Reshaping a nanobody against a fish cystatin domain

A tryptophan in a loop was the most distinctive residue of the binding site on this target, a cystatin domain-containing protein from teleost fish. The structures described here, and every effect on binding, were computed rather than measured.

Target sequence: MGGRSEASMDEQGVKDALQYAVVEHNKERNDLYISQVAKVVKVEKQVVAGIKYYFTVEMARTSCRKGGVEKLCAVHDDPEIAAPYECTFDVWSQPWIHSIVVTKGCNH

Starting nanobody: QVQLQESGGGLVQAGGSLRLSCAASGSISSNNLMTWYRQAPGKQREWVATMVNGVKIHYASSVEGRFTLSRDNAKNTVYLQMNSLKPEDTAVYYCNLNDDYGEYWGQGTQVTVSS

Computed backbone of the complex, before any changes:
């Protein structure tokens, strides 16, 4: 299997994987407001049985309320409400079995 | 930098066949996925088939048994043989390569299947 390598946010697969992870993250949170990616710290990928993407991001609370579909929303203007925190998302995509598995770790 | 070039698209009547080619230039890591996607007008891109590390092949259920993915290592080219074509196979077909160093897309080739 291939090793982990640096990946770019310009890759469509990377964009799709991060969006999926953020949607799952917000579903799991017991918060009225959506968190969004405030900063992408690092992106890596690994070609395995499928592709595994490794994100290190800074998440922050937005002024958008949950509506069941996660979108890009602006980070809240008030730093105390935005309250940024670091997360990692490991996203493993295997399209031939329709599987996307997210493993996350947040320091929040 | 890898560049991908699709060819072989065209107009064909239902029940007919076409063979698409995806020729790669540049250095590709040994760990790679070569994927065909297709996109019909007004629809989202649909996964068609993937070749893993030049060996293992997976097909979408909608094309399995009709489409065959193969490669020619001497020419660094992957082929999609499309048999028993149906009007619903009409789309722009894109080849995509994902390896340790990047994700690369071809320009697309139009396939039109008339009834």

Residues are numbered sequentially along each chain, without an antibody numbering scheme. In the starting model, the target's tryptophan, W96, lay against binder residues W47 of the framework and T50, V52 and H58 of CDR2. In CDR1, L33 rested on the target's V47, G50 and I51. CDR3 formed hydrogen bonds with the target's S5, Q12, G13 and K45. Each variant was built on the best binder so far, called the working design, and compared with it.

1. Predicted affinity after L33S and H58W stood below that of the working design. No reliable binding arrangement emerged. Serine removed much of the CDR1 side chain that had covered target residues V47, G50 and I51, while tryptophan enlarged the CDR2 ring beside the target's W96. Either swap could have been responsible, and neither was kept.

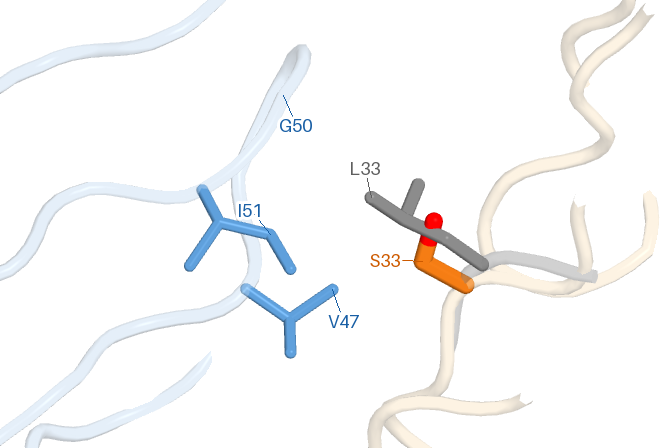
L33S beside target residues V47, G50 and I51, with the old side chain gray, the new one orange and the target's residues blue. In every panel, a dashed line is a polar contact in that particular model; the description keeps to bonds found in a majority of the models.

2. D99Q boosted predicted binding. This CDR3 position kept its backbone hydrogen bond to the target's K45, and its neighbor N98 gained one to the target's Y53. Replacing a charged side chain with a longer, neutral one may have let the loop settle more favorably. The variant became the working design.

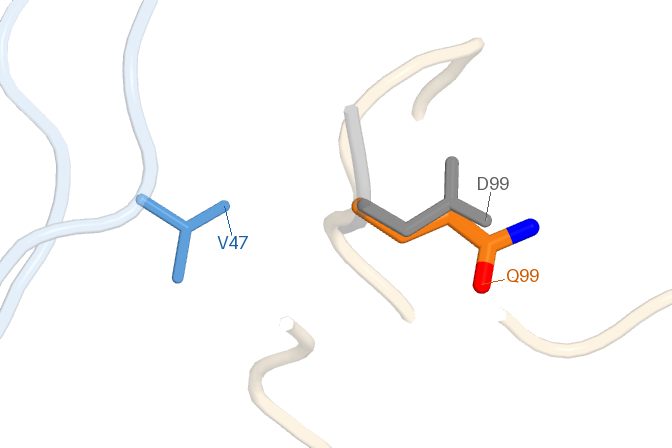
D99Q shown with the target's V47.

3. With H58Q, the binder's modelled hold on the target was far looser. Glutamine still touched the target's W96, but the nanobody shifted its position. A flexible amide probably made a poorer partner for the flat face of tryptophan than the histidine ring had. H58 stayed.

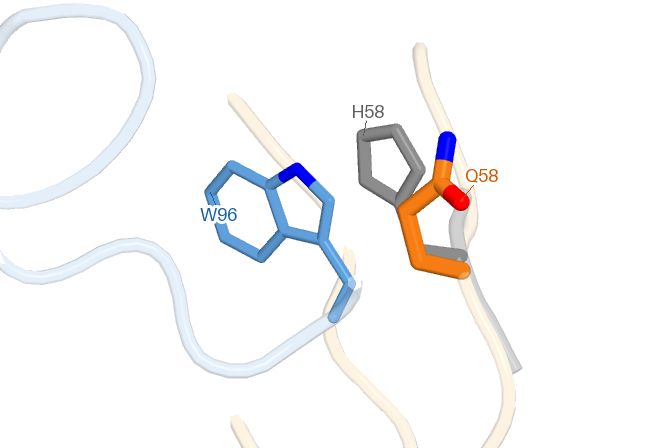
H58Q beside the target's W96.

4. Affinity after L33Y was predicted to fall far below that of the working design. Leucine had fitted against the target's V47, G50 and I51, whereas the tyrosine variant could not be placed with confidence. The longer, rigid side chain may have been too bulky for this nonpolar patch, and leucine was retained.

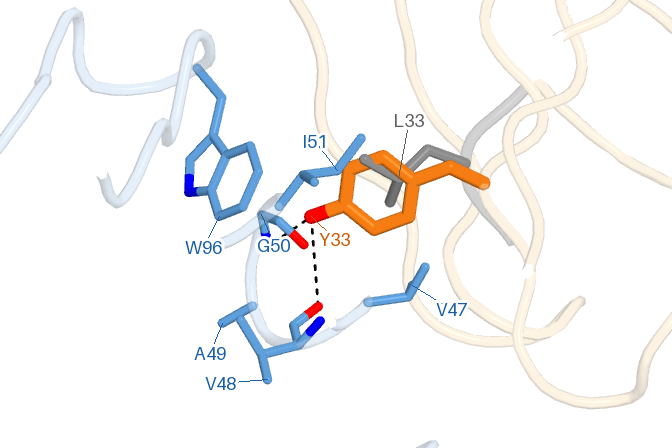
L33Y with the target's V47 to I51 segment and W96.

5. G102T greatly reduced computed binding. The CDR3 glycine had made a backbone hydrogen bond to the target's K45, and with threonine the complex became uncertain. Glycine takes little room and adopts backbone angles that other residues resist, so either crowding or strain could explain the loss. The swap was dropped.

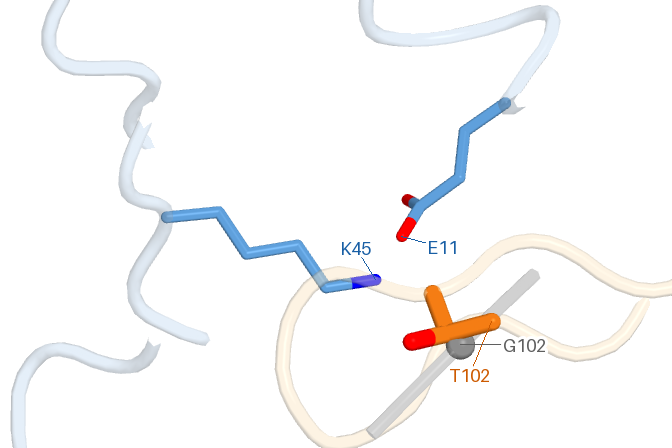
G102T laid onto the earlier design's pose, near target residues E11 and K45.

6. The pair V52I and E103Q left the predicted hold far looser. Before the swaps, V52 in CDR2 had touched the target's W96. E103 in CDR3 had lain against the target's E11 and Q12 and hydrogen-bonded to the backbone of Q12 and G13. Glutamine removed a negative charge close to the likewise negative E11, yet no dependable pose remained. The effects of the two swaps could not be separated, and both were discarded.

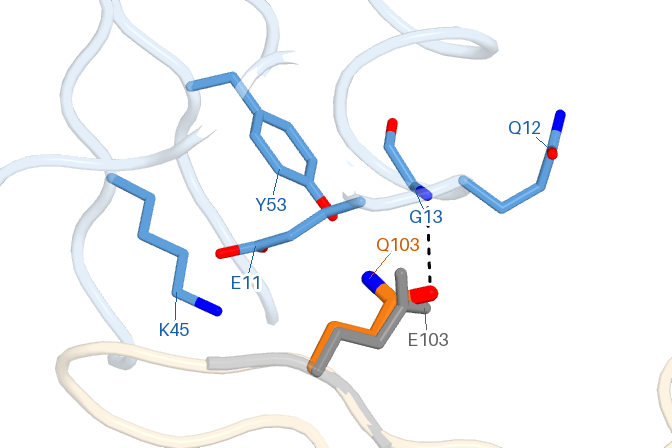
E103Q among target residues E11, Q12, G13, K45 and Y53.

7. Modelled affinity after N32I was lower than the working design's. Both asparagine and isoleucine at this CDR1 position only grazed the target's V47. The neighboring N31 gained contact with the target's G2 and a hydrogen bond to the V47 backbone, so the contacts did not explain the decline. N32 stayed.

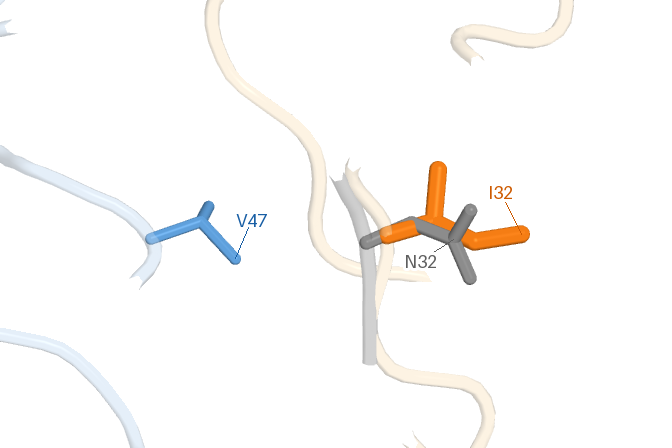
N32I near the target's V47.

8. H58Y left predicted binding about as it was. Tyrosine rested against the target's W96 as histidine had, and the binder's N31 picked up contact with the target's G2. One flat aromatic ring apparently could stand in for the other. With no clear gain, the working design kept histidine.

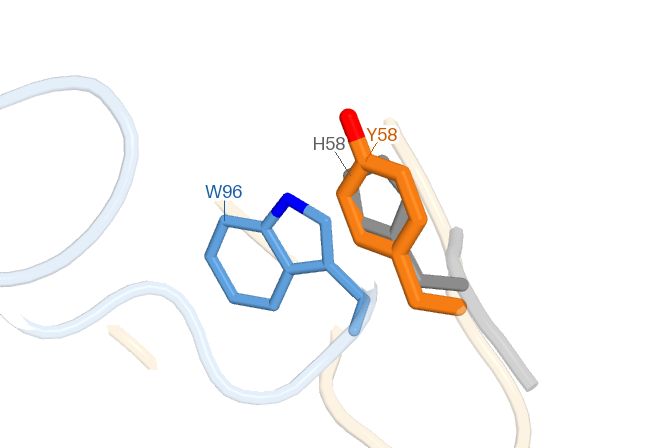
H58Y beside the target's W96.

9. D100I made the computed hold far looser. The CDR3 aspartate had hydrogen-bonded through its backbone to the target's S5, but the variant had no well-defined placement. Isoleucine has the same backbone groups, so the aspartate side chain probably mattered too, perhaps by shaping the loop. The swap was not kept.

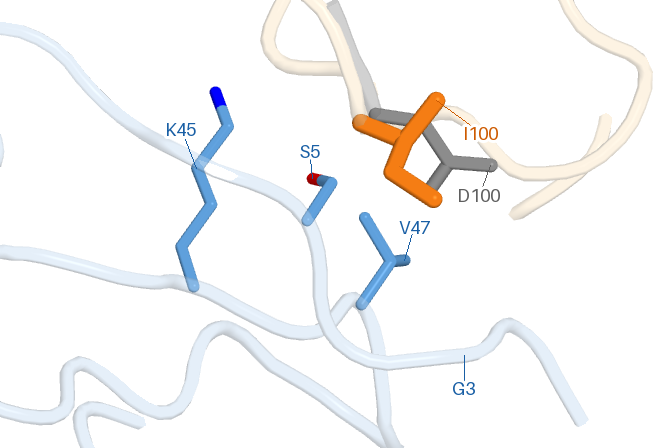
D100I laid onto the earlier design's pose, with target residues G3, S5, K45 and V47.

10. Expected affinity after H58D stood below that of the working design. Aspartate still reached the target's W96, but a short, negatively charged group was probably a poor substitute for a ring against that largely nonpolar surface. Histidine again remained.

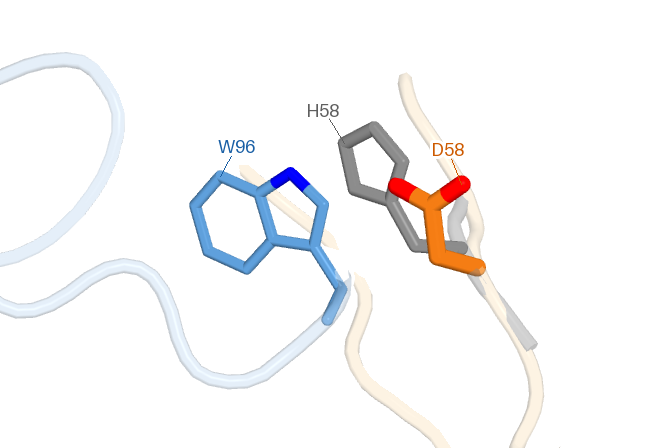
H58D beside the target's W96.

11. H58R sharply reduced predicted binding. Where histidine had met the target's W96, arginine gave no trustworthy model of the complex. Arginine can stack on tryptophan, but its length and flexibility may have been ill suited to a place that accommodated a compact ring. It was set aside.

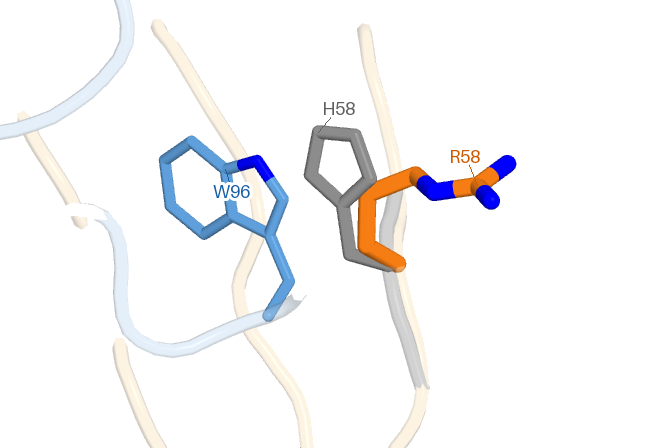
H58R laid onto the earlier design's pose, next to the target's W96.

12. With T50I and V52S, the modelled hold was tighter. Both CDR2 positions had touched the target's W96. Isoleucine at 50 now reached the target's P95 as well, while serine at 52 made no lasting contact. Broader nonpolar coverage of the proline and tryptophan was a plausible explanation, although neither swap was tested alone. Both joined D99Q in the working design.

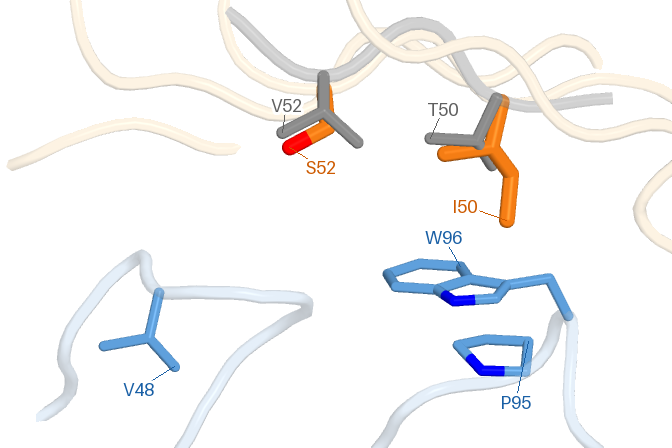
T50I and V52S with target residues V48, P95 and W96.

13. Predicted affinity after G102E lay far below that of the working design. Glycine's backbone hydrogen bond to the target's K45 gave way to an unresolved binding arrangement. Glutamate might have paired with that lysine, but the target's acidic E11 was also close. Since neutral threonine had fared badly too, the loss of glycine seemed a likelier cause than charge. G102 stayed.

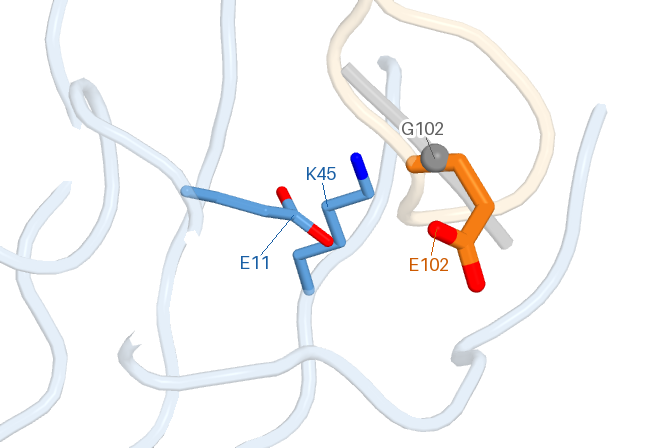
G102E laid onto the earlier design's pose, near target residues E11 and K45.

14. N98Q reduced computed binding. Like asparagine, glutamine at this CDR3 position hydrogen-bonded to the target's K45 and Y53 and touched I51. The unchanged contacts offered no explanation, though the extra methylene group may have made the same bonds harder to form. Asparagine was retained.

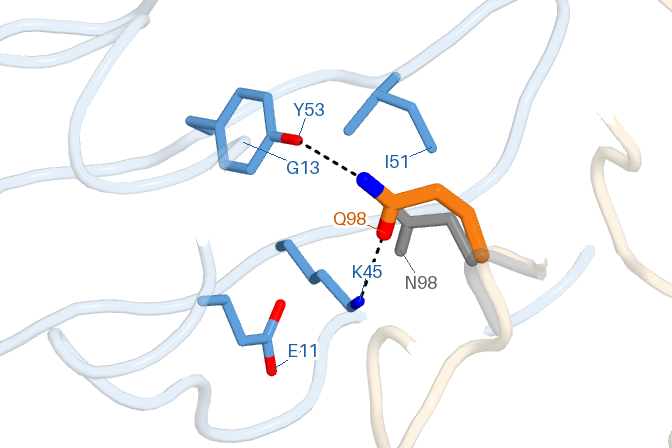
N98Q among target residues E11, G13, K45, I51 and Y53.

15. Together, H58M and N98I made the predicted hold far looser. The complex could no longer be modelled reliably. Methionine took away the ring beside the target's W96, and isoleucine lacked the amide suited to bonding with the target's K45 and Y53. Either loss might have sufficed, and both swaps were dropped.

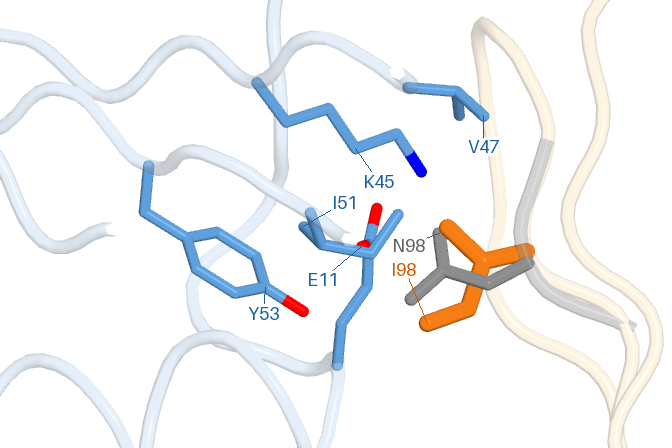
N98I among target residues E11, K45, V47, I51 and Y53.

16. Affinity after G102D was computed to be far below that of the working design. Although shorter than glutamate, aspartate also left the binder without a convincing pose in place of glycine's backbone bond to the target's K45. This strengthened the inference that the position had little tolerance for a side chain. Glycine was kept.

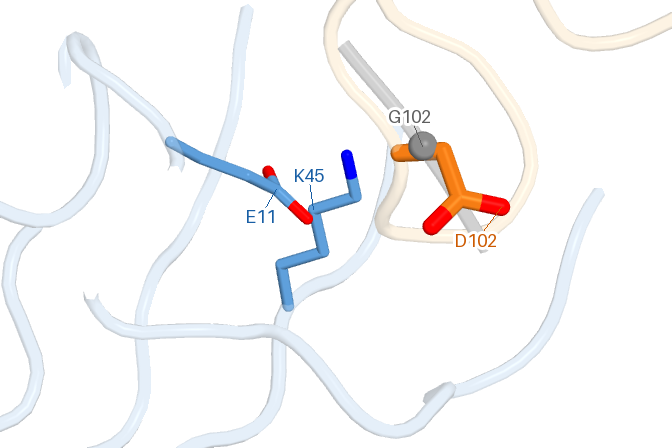
G102D laid onto the earlier design's pose, near target residues E11 and K45.

17. Y101N boosted predicted binding. The CDR3 tyrosine had leaned on the target's S5, whereas asparagine had no persistent partner on the target. A lost contact did not account for the gain, but a smaller polar residue may have suited the loop or its polar surroundings better. The swap entered the working design.

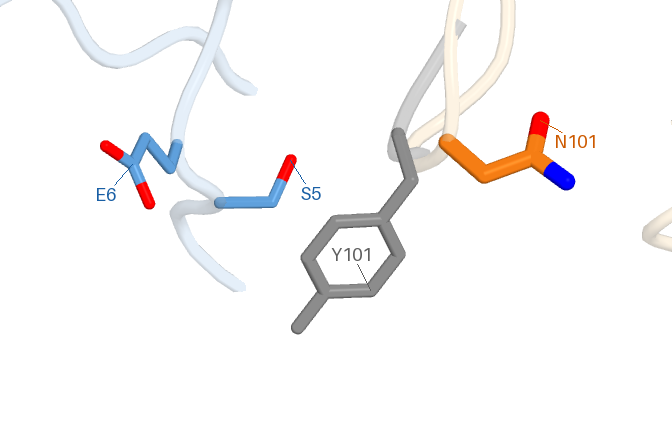
Y101N near target residues S5 and E6.

18. With D100A, the modelled hold was far looser. Aspartate's backbone had bonded to the target's S5, and the alanine variant found no credible placement. Because small alanine fared as poorly as bulky isoleucine, the missing carboxylate seemed more important than size. It may have supported the loop or complemented the target's nearby K45. D100 stayed.

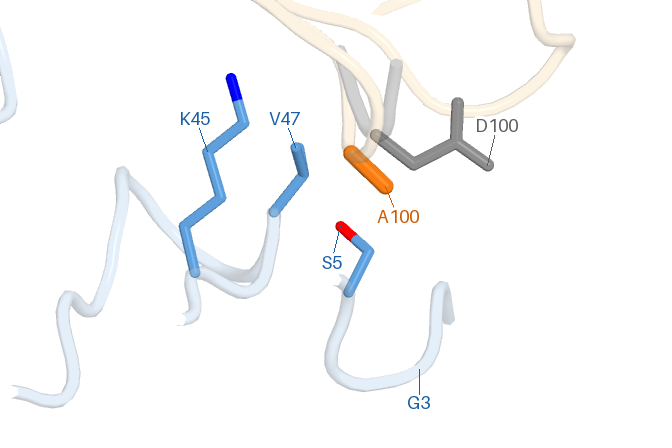
D100A laid onto the earlier design's pose, with target residues G3, S5, K45 and V47.

The best design overall carried T50I, V52S, D99Q and Y101N. It was predicted to bind far better than the starting nanobody, and its interface was modelled with confidence.

Final sequence: QVQLQESGGGLVQAGGSLRLSCAASGSISSNNLMTWYRQAPGKQREWVAIMSNGVKIHYASSVEGRFTLSRDNAKNTVYLQMNSLKPEDTAVYYCNLNQDNGEYWGQGTQVTVSS

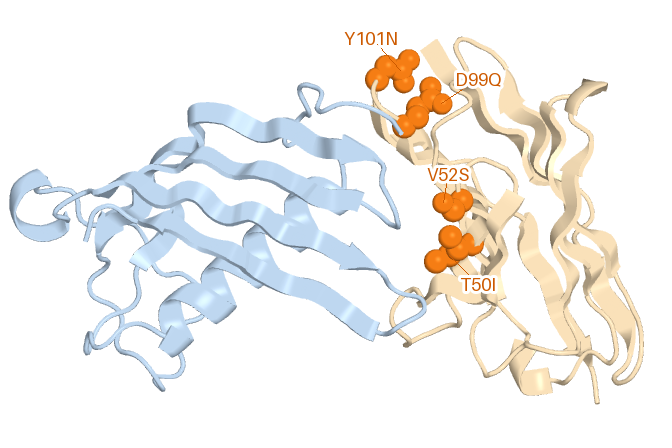
The whole final complex, with the target pale blue, the binder pale orange and the side chains that differ from the start as orange spheres.

The predictions favored nonpolar and aromatic cover for the target's P95 and W96. The binder supplied it through W47, I50 (tested only alongside S52) and a ring at 58, where histidine and tyrosine served about equally and glutamine, aspartate and arginine did worse. Against the target's G50 and I51, the models preferred leucine at binder position 33 to the bulkier tyrosine, with asparagine rather than isoleucine next door at 32.

Around the target's S5, K45 and Y53, the predictions favored a CDR3 able to maintain its hydrogen bonds: a short amide at 98, aspartate at 100 and glycine at 102. Glutamine was preferred to aspartate at 99, and asparagine to tyrosine at 101. The binder's E103 remained bonded to the backbone of the target's Q12 and G13 despite the nearby negative charge, though it was never swapped alone. The CDR3 changes most clearly to avoid were a nonpolar residue at 100 and a side chain at 102, even though both positions bonded to the target through their backbones.